Student: The surface this minibinder covers on HypC, a hydrogenase expression/formation protein from Methanocella, takes in the target's N-terminal segment, nearby strands and a long helical stretch near its C-terminus.

The target sequence is MCLAVLAQLKEIKEGNIAVADFGGLTQEVRLDLLEEPKIDDWVLVHTGFAIQVVDEKEAMEMKKVLDEVAAINEEMDNART

The starting binder is HFSPKRERLLAIINVVTTVVLEVKEIIRREGKDEGKVESAVRDLLYKYSAGLNLPDEFIERVKDPIFAYLMH

The two are predicted to dock like this:
């Protein structure tokens, strides 16, 4: 299974390292697979590597989809209580 | 310290993200055909959620916002 998580780059550090925000959690990620990463870029992260830059408009729309999925999950978990 | 509900939600989010990425690649290769996109979303949701025991109702509900996003 290929799993990726959406994050936003908050700081670019030396050595192809960035600090990325995963919805309120920050962790360092490696940038070695990206050509021109910039602060505030939205990226998909897999196994500690940023693997793809996502356009800001697309990232915001993807975030809306993920938030809606989370809401559906919460709704259905509560209905089973 | 584990949080089973949090862990399950993260697994679901990862599945959905993976489905979106793979269907975007299908669209890039084969074009934006509504029938193909909808079928791919559904099939990949079932494929990648194996082992999560997600109800069919859940998968059918989350398919719609994913499909709408991909077809915009």
């Amino acid at each position: 299974m290929c799993l990726a998580v959406l994050a936003q780059l908050k700081e670019i550090k030396e050595g192809n390292i960035a600090v990325a925000d995963f919805g309120g959690l920050t962790q360092e990620v490696r940038l070695d697979l990206l050509e021109e990463p910039k602060i505030d870029d939205w990226v998909l992260v897999h196994t500690g590597f940023a693997i793809q830059v996502v356009d800001e408009k697309e990232a915001m729309e993807m975030k809306k989809v993920l938030d809606e999925v989370a809401a559906i999950n919460e709704e259905m978990d509560n209905a089973r209580t | 310290h584990f949080s089973p509900k949090r862990e399950r939600l993260l697994a679901i989010i990862n599945v959905v993200t993976t489905v979106v990425l793979e269907v975007k690649e299908i669209i890039r290769r084969e074009g934006k055909d509504e029938g193909k996109v909808e079928s791919a979303v559904r099939d990949l949701l079932y494929k990648y959620s194996a082992g999560l025991n997600l109800p069919d109702e859940f998968i059918e509900r989350v398919k719609d916002p994913i499909f709408a996003y991909l077809m915009h």

What is that surface like?

Tutor: Largely hydrophobic, with target residues such as Leu3, Leu66 and Ile72, and several glutamates along the helix. The structures and outcomes we discuss all come from computational prediction, not measurement. Each trial alters the working design, meaning the best variant so far.

Student: Say whether E57S raises predicted binding.

Tutor: It doesn't; binding is flat, so Glu57 stays. In the binder's third helix, it rests against target Met76, which serine only grazes. That contact seems dispensable.

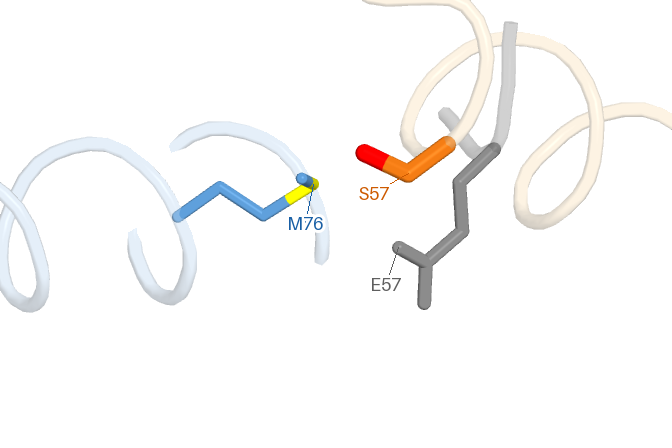
E57S near target Met76, with the old side chain gray, the new one orange and target residues blue. In every panel, a dashed line is a polar contact in that particular model; some don't hold up in repeat predictions, and the text doesn't count them.

Student: Give me a call on Y69F: keep, cut, or indifferent?

Tutor: Indifferent; predicted binding is level, and Tyr69 remains. Either ring on the third helix meets target Glu61 and Val65, and phenylalanine adds Met62. The hydroxyl appears unnecessary here.

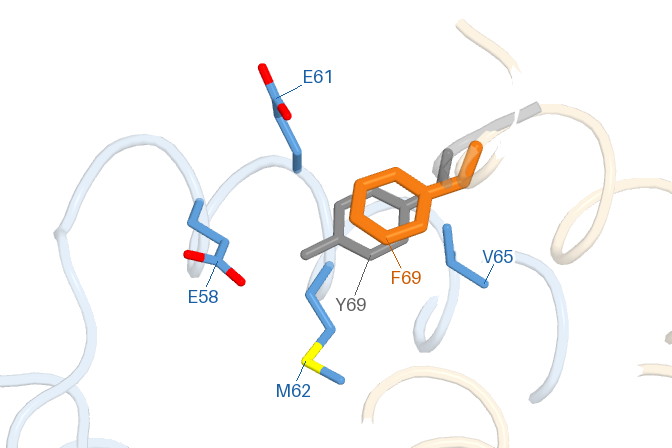
Y69F with target Glu58, Glu61, Met62 and Val65.

Student: True or false: relative to the working design, Y48V would favor binding.

Tutor: False; modelled binding is unaffected, so Tyr48 stays. This second-helix residue touches target Met1, and valine gives that up at no evident cost.

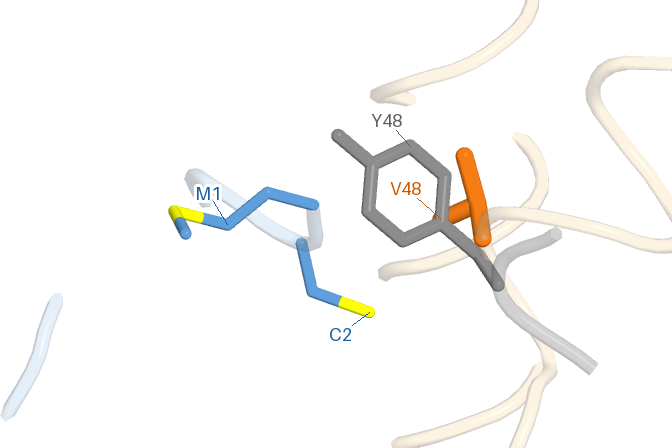
Y48V near target Met1 and Cys2.

Student: Is N14T harmful or helpful to the complex?

Tutor: Helpful, by prediction, and it enters the working design. On the first helix, Asn14 contacts target Leu3, while threonine reaches Ala4 too. Binder Thr18 also gains a hydrogen bond to the backbone of target Ala4, so the replacement may seat the helix better.

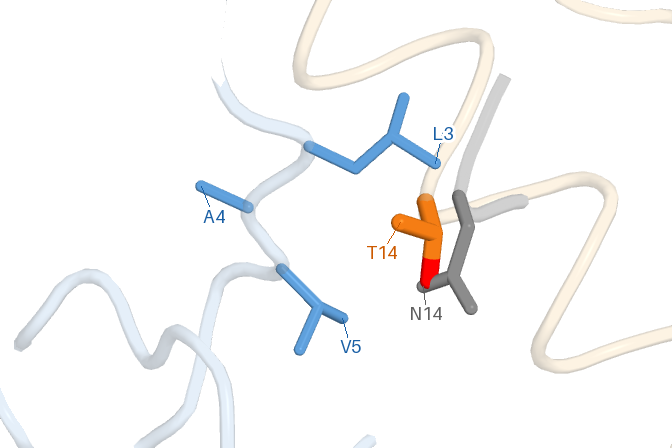
N14T with target Leu3, Ala4 and Val5.

Student: Does the L21A/K47R variant bind less well than the working design?

Tutor: Yes, far less well in the prediction, so both are dropped. Alanine loses first-helix Leu21's contact with target Leu44, and the binder's Thr18 hydrogen bond disappears. Position 47, on the second helix, has no stable target contact either way, making L21A the likelier, though unproven, cause.

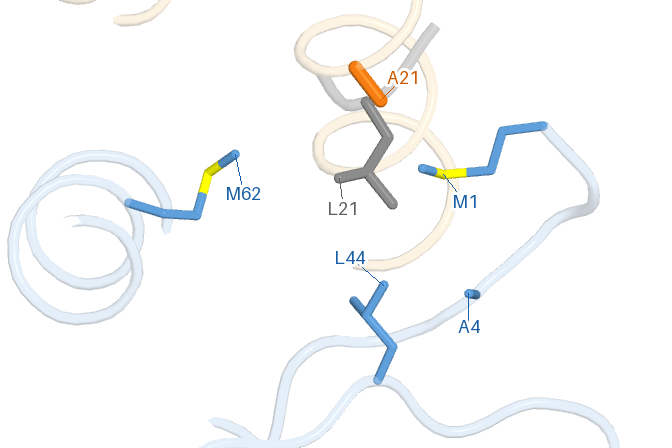
L21A with target Met1, Ala4, Leu44 and Met62.

Student: Say whether T14V raises binding.

Tutor: It doesn't; it lowers predicted binding, and Thr14 stays. Valine keeps target Leu3 but trades Ala4 for Val5. The two side chains are similar in shape, suggesting that threonine's hydroxyl matters.

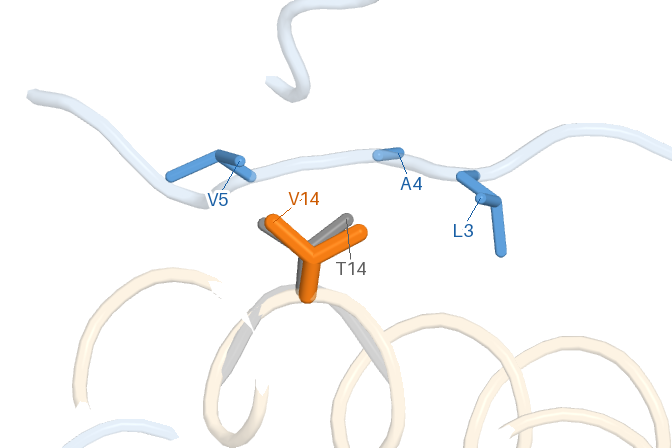
T14V with target Leu3, Ala4 and Val5.

Student: Your call on L9A/T17I: keep, cut, or indifferent?

Tutor: Cut; computed binding worsens greatly. On the first helix, alanine loses Leu9's contact with target Ala70, while isoleucine at 17 leaves target Val5 for Leu44 and Leu66. The binder shifts, separating its Thr14 and Thr18 from target Leu3. Either replacement could be responsible.

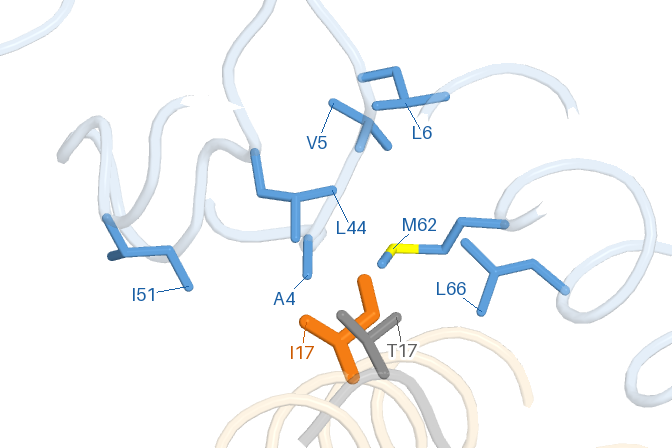
T17I with target Ala4, Val5, Leu44 and Leu66.

Student: True or false: I13L would favor binding.

Tutor: True; the predicted gain is large, and Leu13 is carried forward. Both isomers touch target Leu66 from the first helix, but leucine releases target Val5, which binder Leu10 picks up. Moving the branch away from the backbone may improve the fit, though the contacts hardly explain so large a gain.

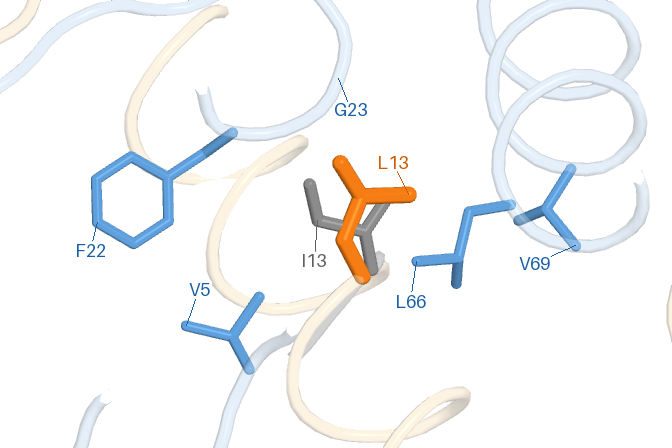
I13L with target Val5, Phe22, Leu66 and Val69.

Student: Is L21F harmful or helpful?

Tutor: Harmful in the model, so Leu21 stays. Phenylalanine retains target Leu44 and adds Met1 and Val54. Despite touching more, the rigid ring may be too bulky here.

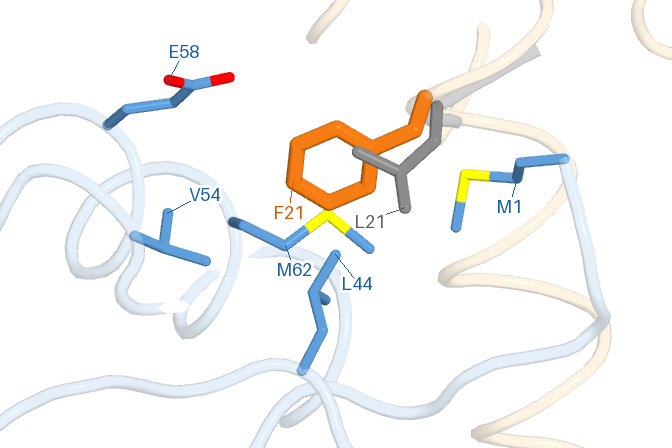
L21F with target Met1, Leu44 and Val54.

Student: Does L21V bind less well than the working design?

Tutor: No, just as well by prediction, and nothing changes. Valine exchanges target Leu44 for Met1. Leu44 contact therefore looks optional, and a medium aliphatic side chain may be what counts.

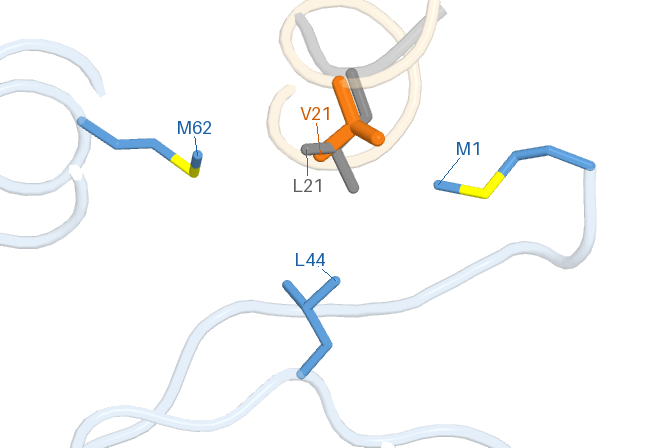
L21V with target Met1, Leu44 and Met62.

Student: Say whether F2A/L13E raises binding.

Tutor: It doesn't; expected binding falls, and neither is kept. In the binder's opening loop, alanine retains target Leu25 but loses Gln27. Glu13 still meets target Leu66, putting a charge in hydrophobic surroundings. That is a plausible penalty, but this trial doesn't isolate it.

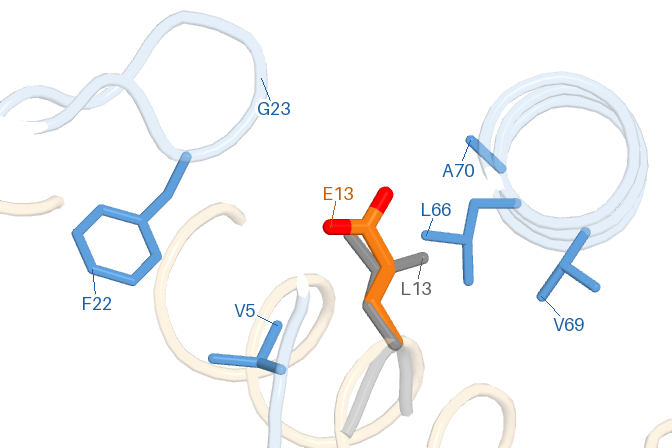
L13E with target Val5, Phe22, Leu66 and Val69.

Student: Keep, cut, or indifferent on T18Y?

Tutor: Cut; predicted binding drops sharply. First-helix Thr18 lies against target Leu3 and hydrogen-bonds to the Ala4 backbone. Tyrosine merely touches Ala4, and binder Thr17 loses target Ala4 and Val5, as though the ring pries the surfaces apart.

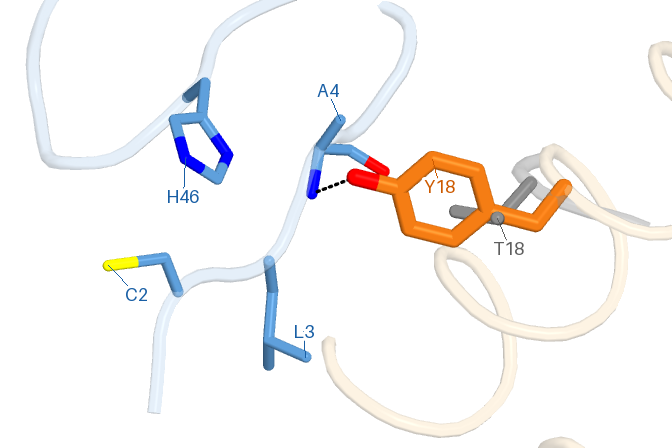
T18Y with target Cys2, Leu3, Ala4 and His46.

Student: True or false: T18F would favor binding.

Tutor: False; it strongly disfavors modelled binding, so Thr18 stays. Phenylalanine likewise touches target Ala4 without the hydrogen bond or the Leu3 contact. Both rings fare badly, pointing to a need for a small hydrogen-bonding residue.

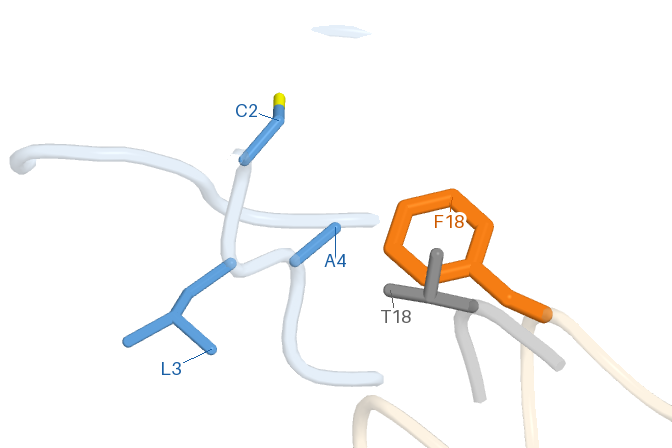
T18F with target Cys2, Leu3 and Ala4.

Student: Is F2R harmful or helpful?

Tutor: Neither; the prediction is roughly neutral, and Phe2 remains. Arginine abandons target Leu25 and Gln27, while binder Arg6 gains a hydrogen bond to the backbone of target Thr26, perhaps compensating.

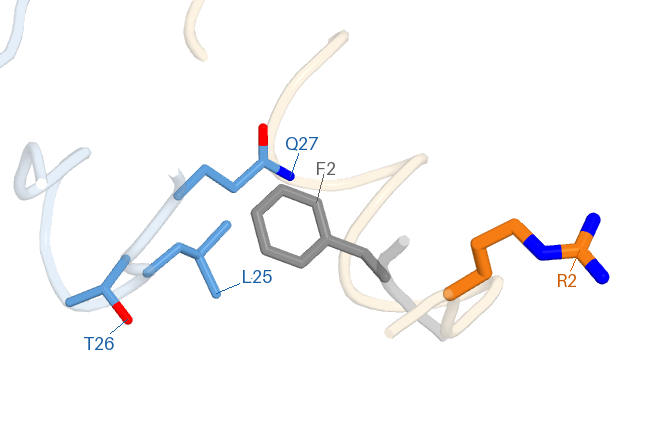
F2R with target Leu25, Thr26 and Gln27.

Student: Does V20I/S39R bind less well than the working design?

Tutor: No, its computed binding is about equal, and neither is adopted. First-helix Val20 only brushes target Met62, whereas isoleucine settles against Val65. Second-helix position 39 makes no lasting target contact with either side chain.

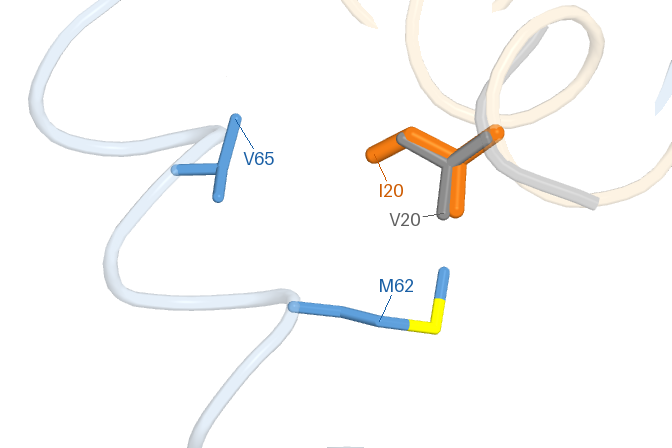
V20I with target Met62 and Val65.

Student: Say whether V20M/H72Q raises binding.

Tutor: It does in the prediction, and both join the working design. Met20 spans target Met62, Val65 and Leu66, plausibly filling space that valine and isoleucine leave open. At the binder's end, Gln72 skims target Glu61, where histidine had no consistent contact. Methionine looks more influential, but the credit belongs to the pair.

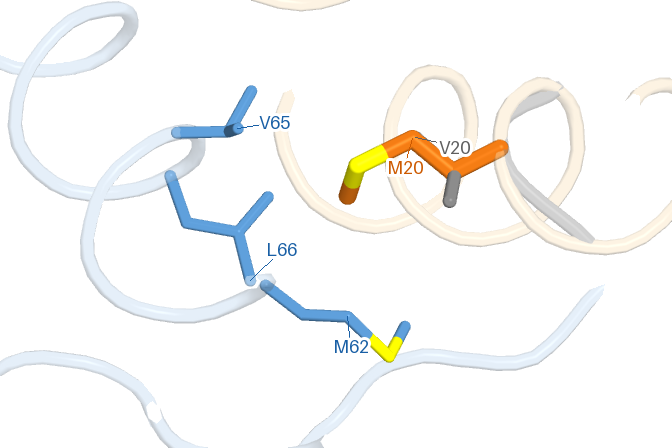
V20M with target Met62, Val65 and Leu66.

Student: Give me a call on R61L: keep, cut, or indifferent?

Tutor: Indifferent; predicted binding is flat, so Arg61 stays. Leucine preserves this third-helix position's contact with target Ile72 but loses the salt bridge to Glu75, which apparently contributes little.

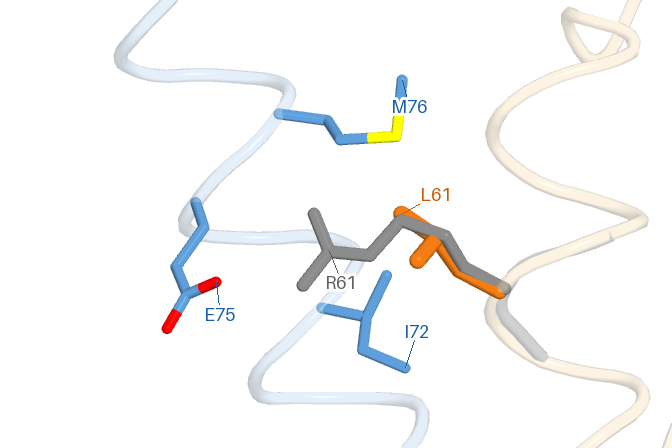
R61L with target Ile72, Glu75 and Met76.

Student: True or false: F2I would favor binding.

Tutor: False; expected binding is unchanged, and Phe2 is retained. Its ring covers target Leu25, Thr26 and Gln27, while isoleucine scarcely reaches that strand. Again, this loop seems tolerant.

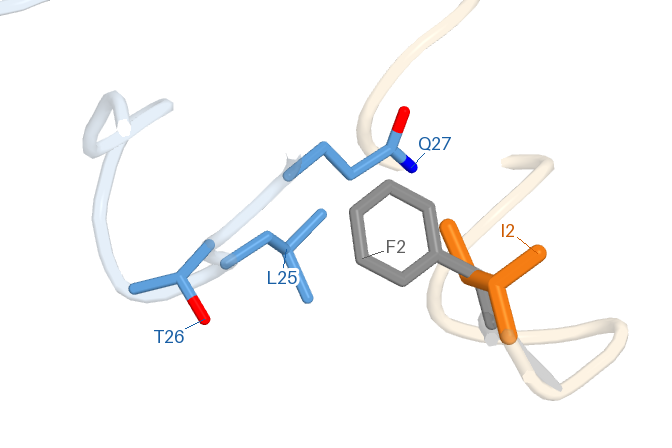
F2I with target Leu25, Thr26 and Gln27.

Student: Which variant ranks highest overall?

Tutor: The one carrying I13L/N14T/V20M/H72Q, predicted to bind far better than the start, with a confidently modelled interface. Its sequence is HFSPKRERLLAILTVVTTVMLEVKEIIRREGKDEGKVESAVRDLLYKYSAGLNLPDEFIERVKDPIFAYLMQ

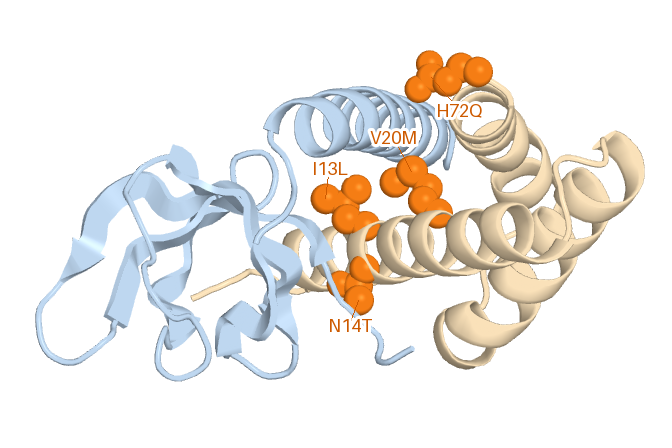
The final complex, with the target pale blue, the binder pale orange and side chains that differ from the start as orange spheres.

Student: What does this target want from a binder?

Tutor: The predictions favor a first helix fitted closely to two surfaces. Against the target's N-terminal segment, they favor threonine at binder positions 14 and 18, the latter hydrogen-bonding to the target's Ala4 backbone. Toward the target's helix, they favor aliphatic packing: leucine at binder position 13, probably methionine at 20, and leucine or valine at 21. Binder positions 2, 48, 57, 61 and 69 tolerate the single replacements tried.

They disfavor rings at 18 or 21 and valine at 14. Paired trials also caution, less decisively, against a charge at 13, alanine at 9 or 21, and isoleucine at 17.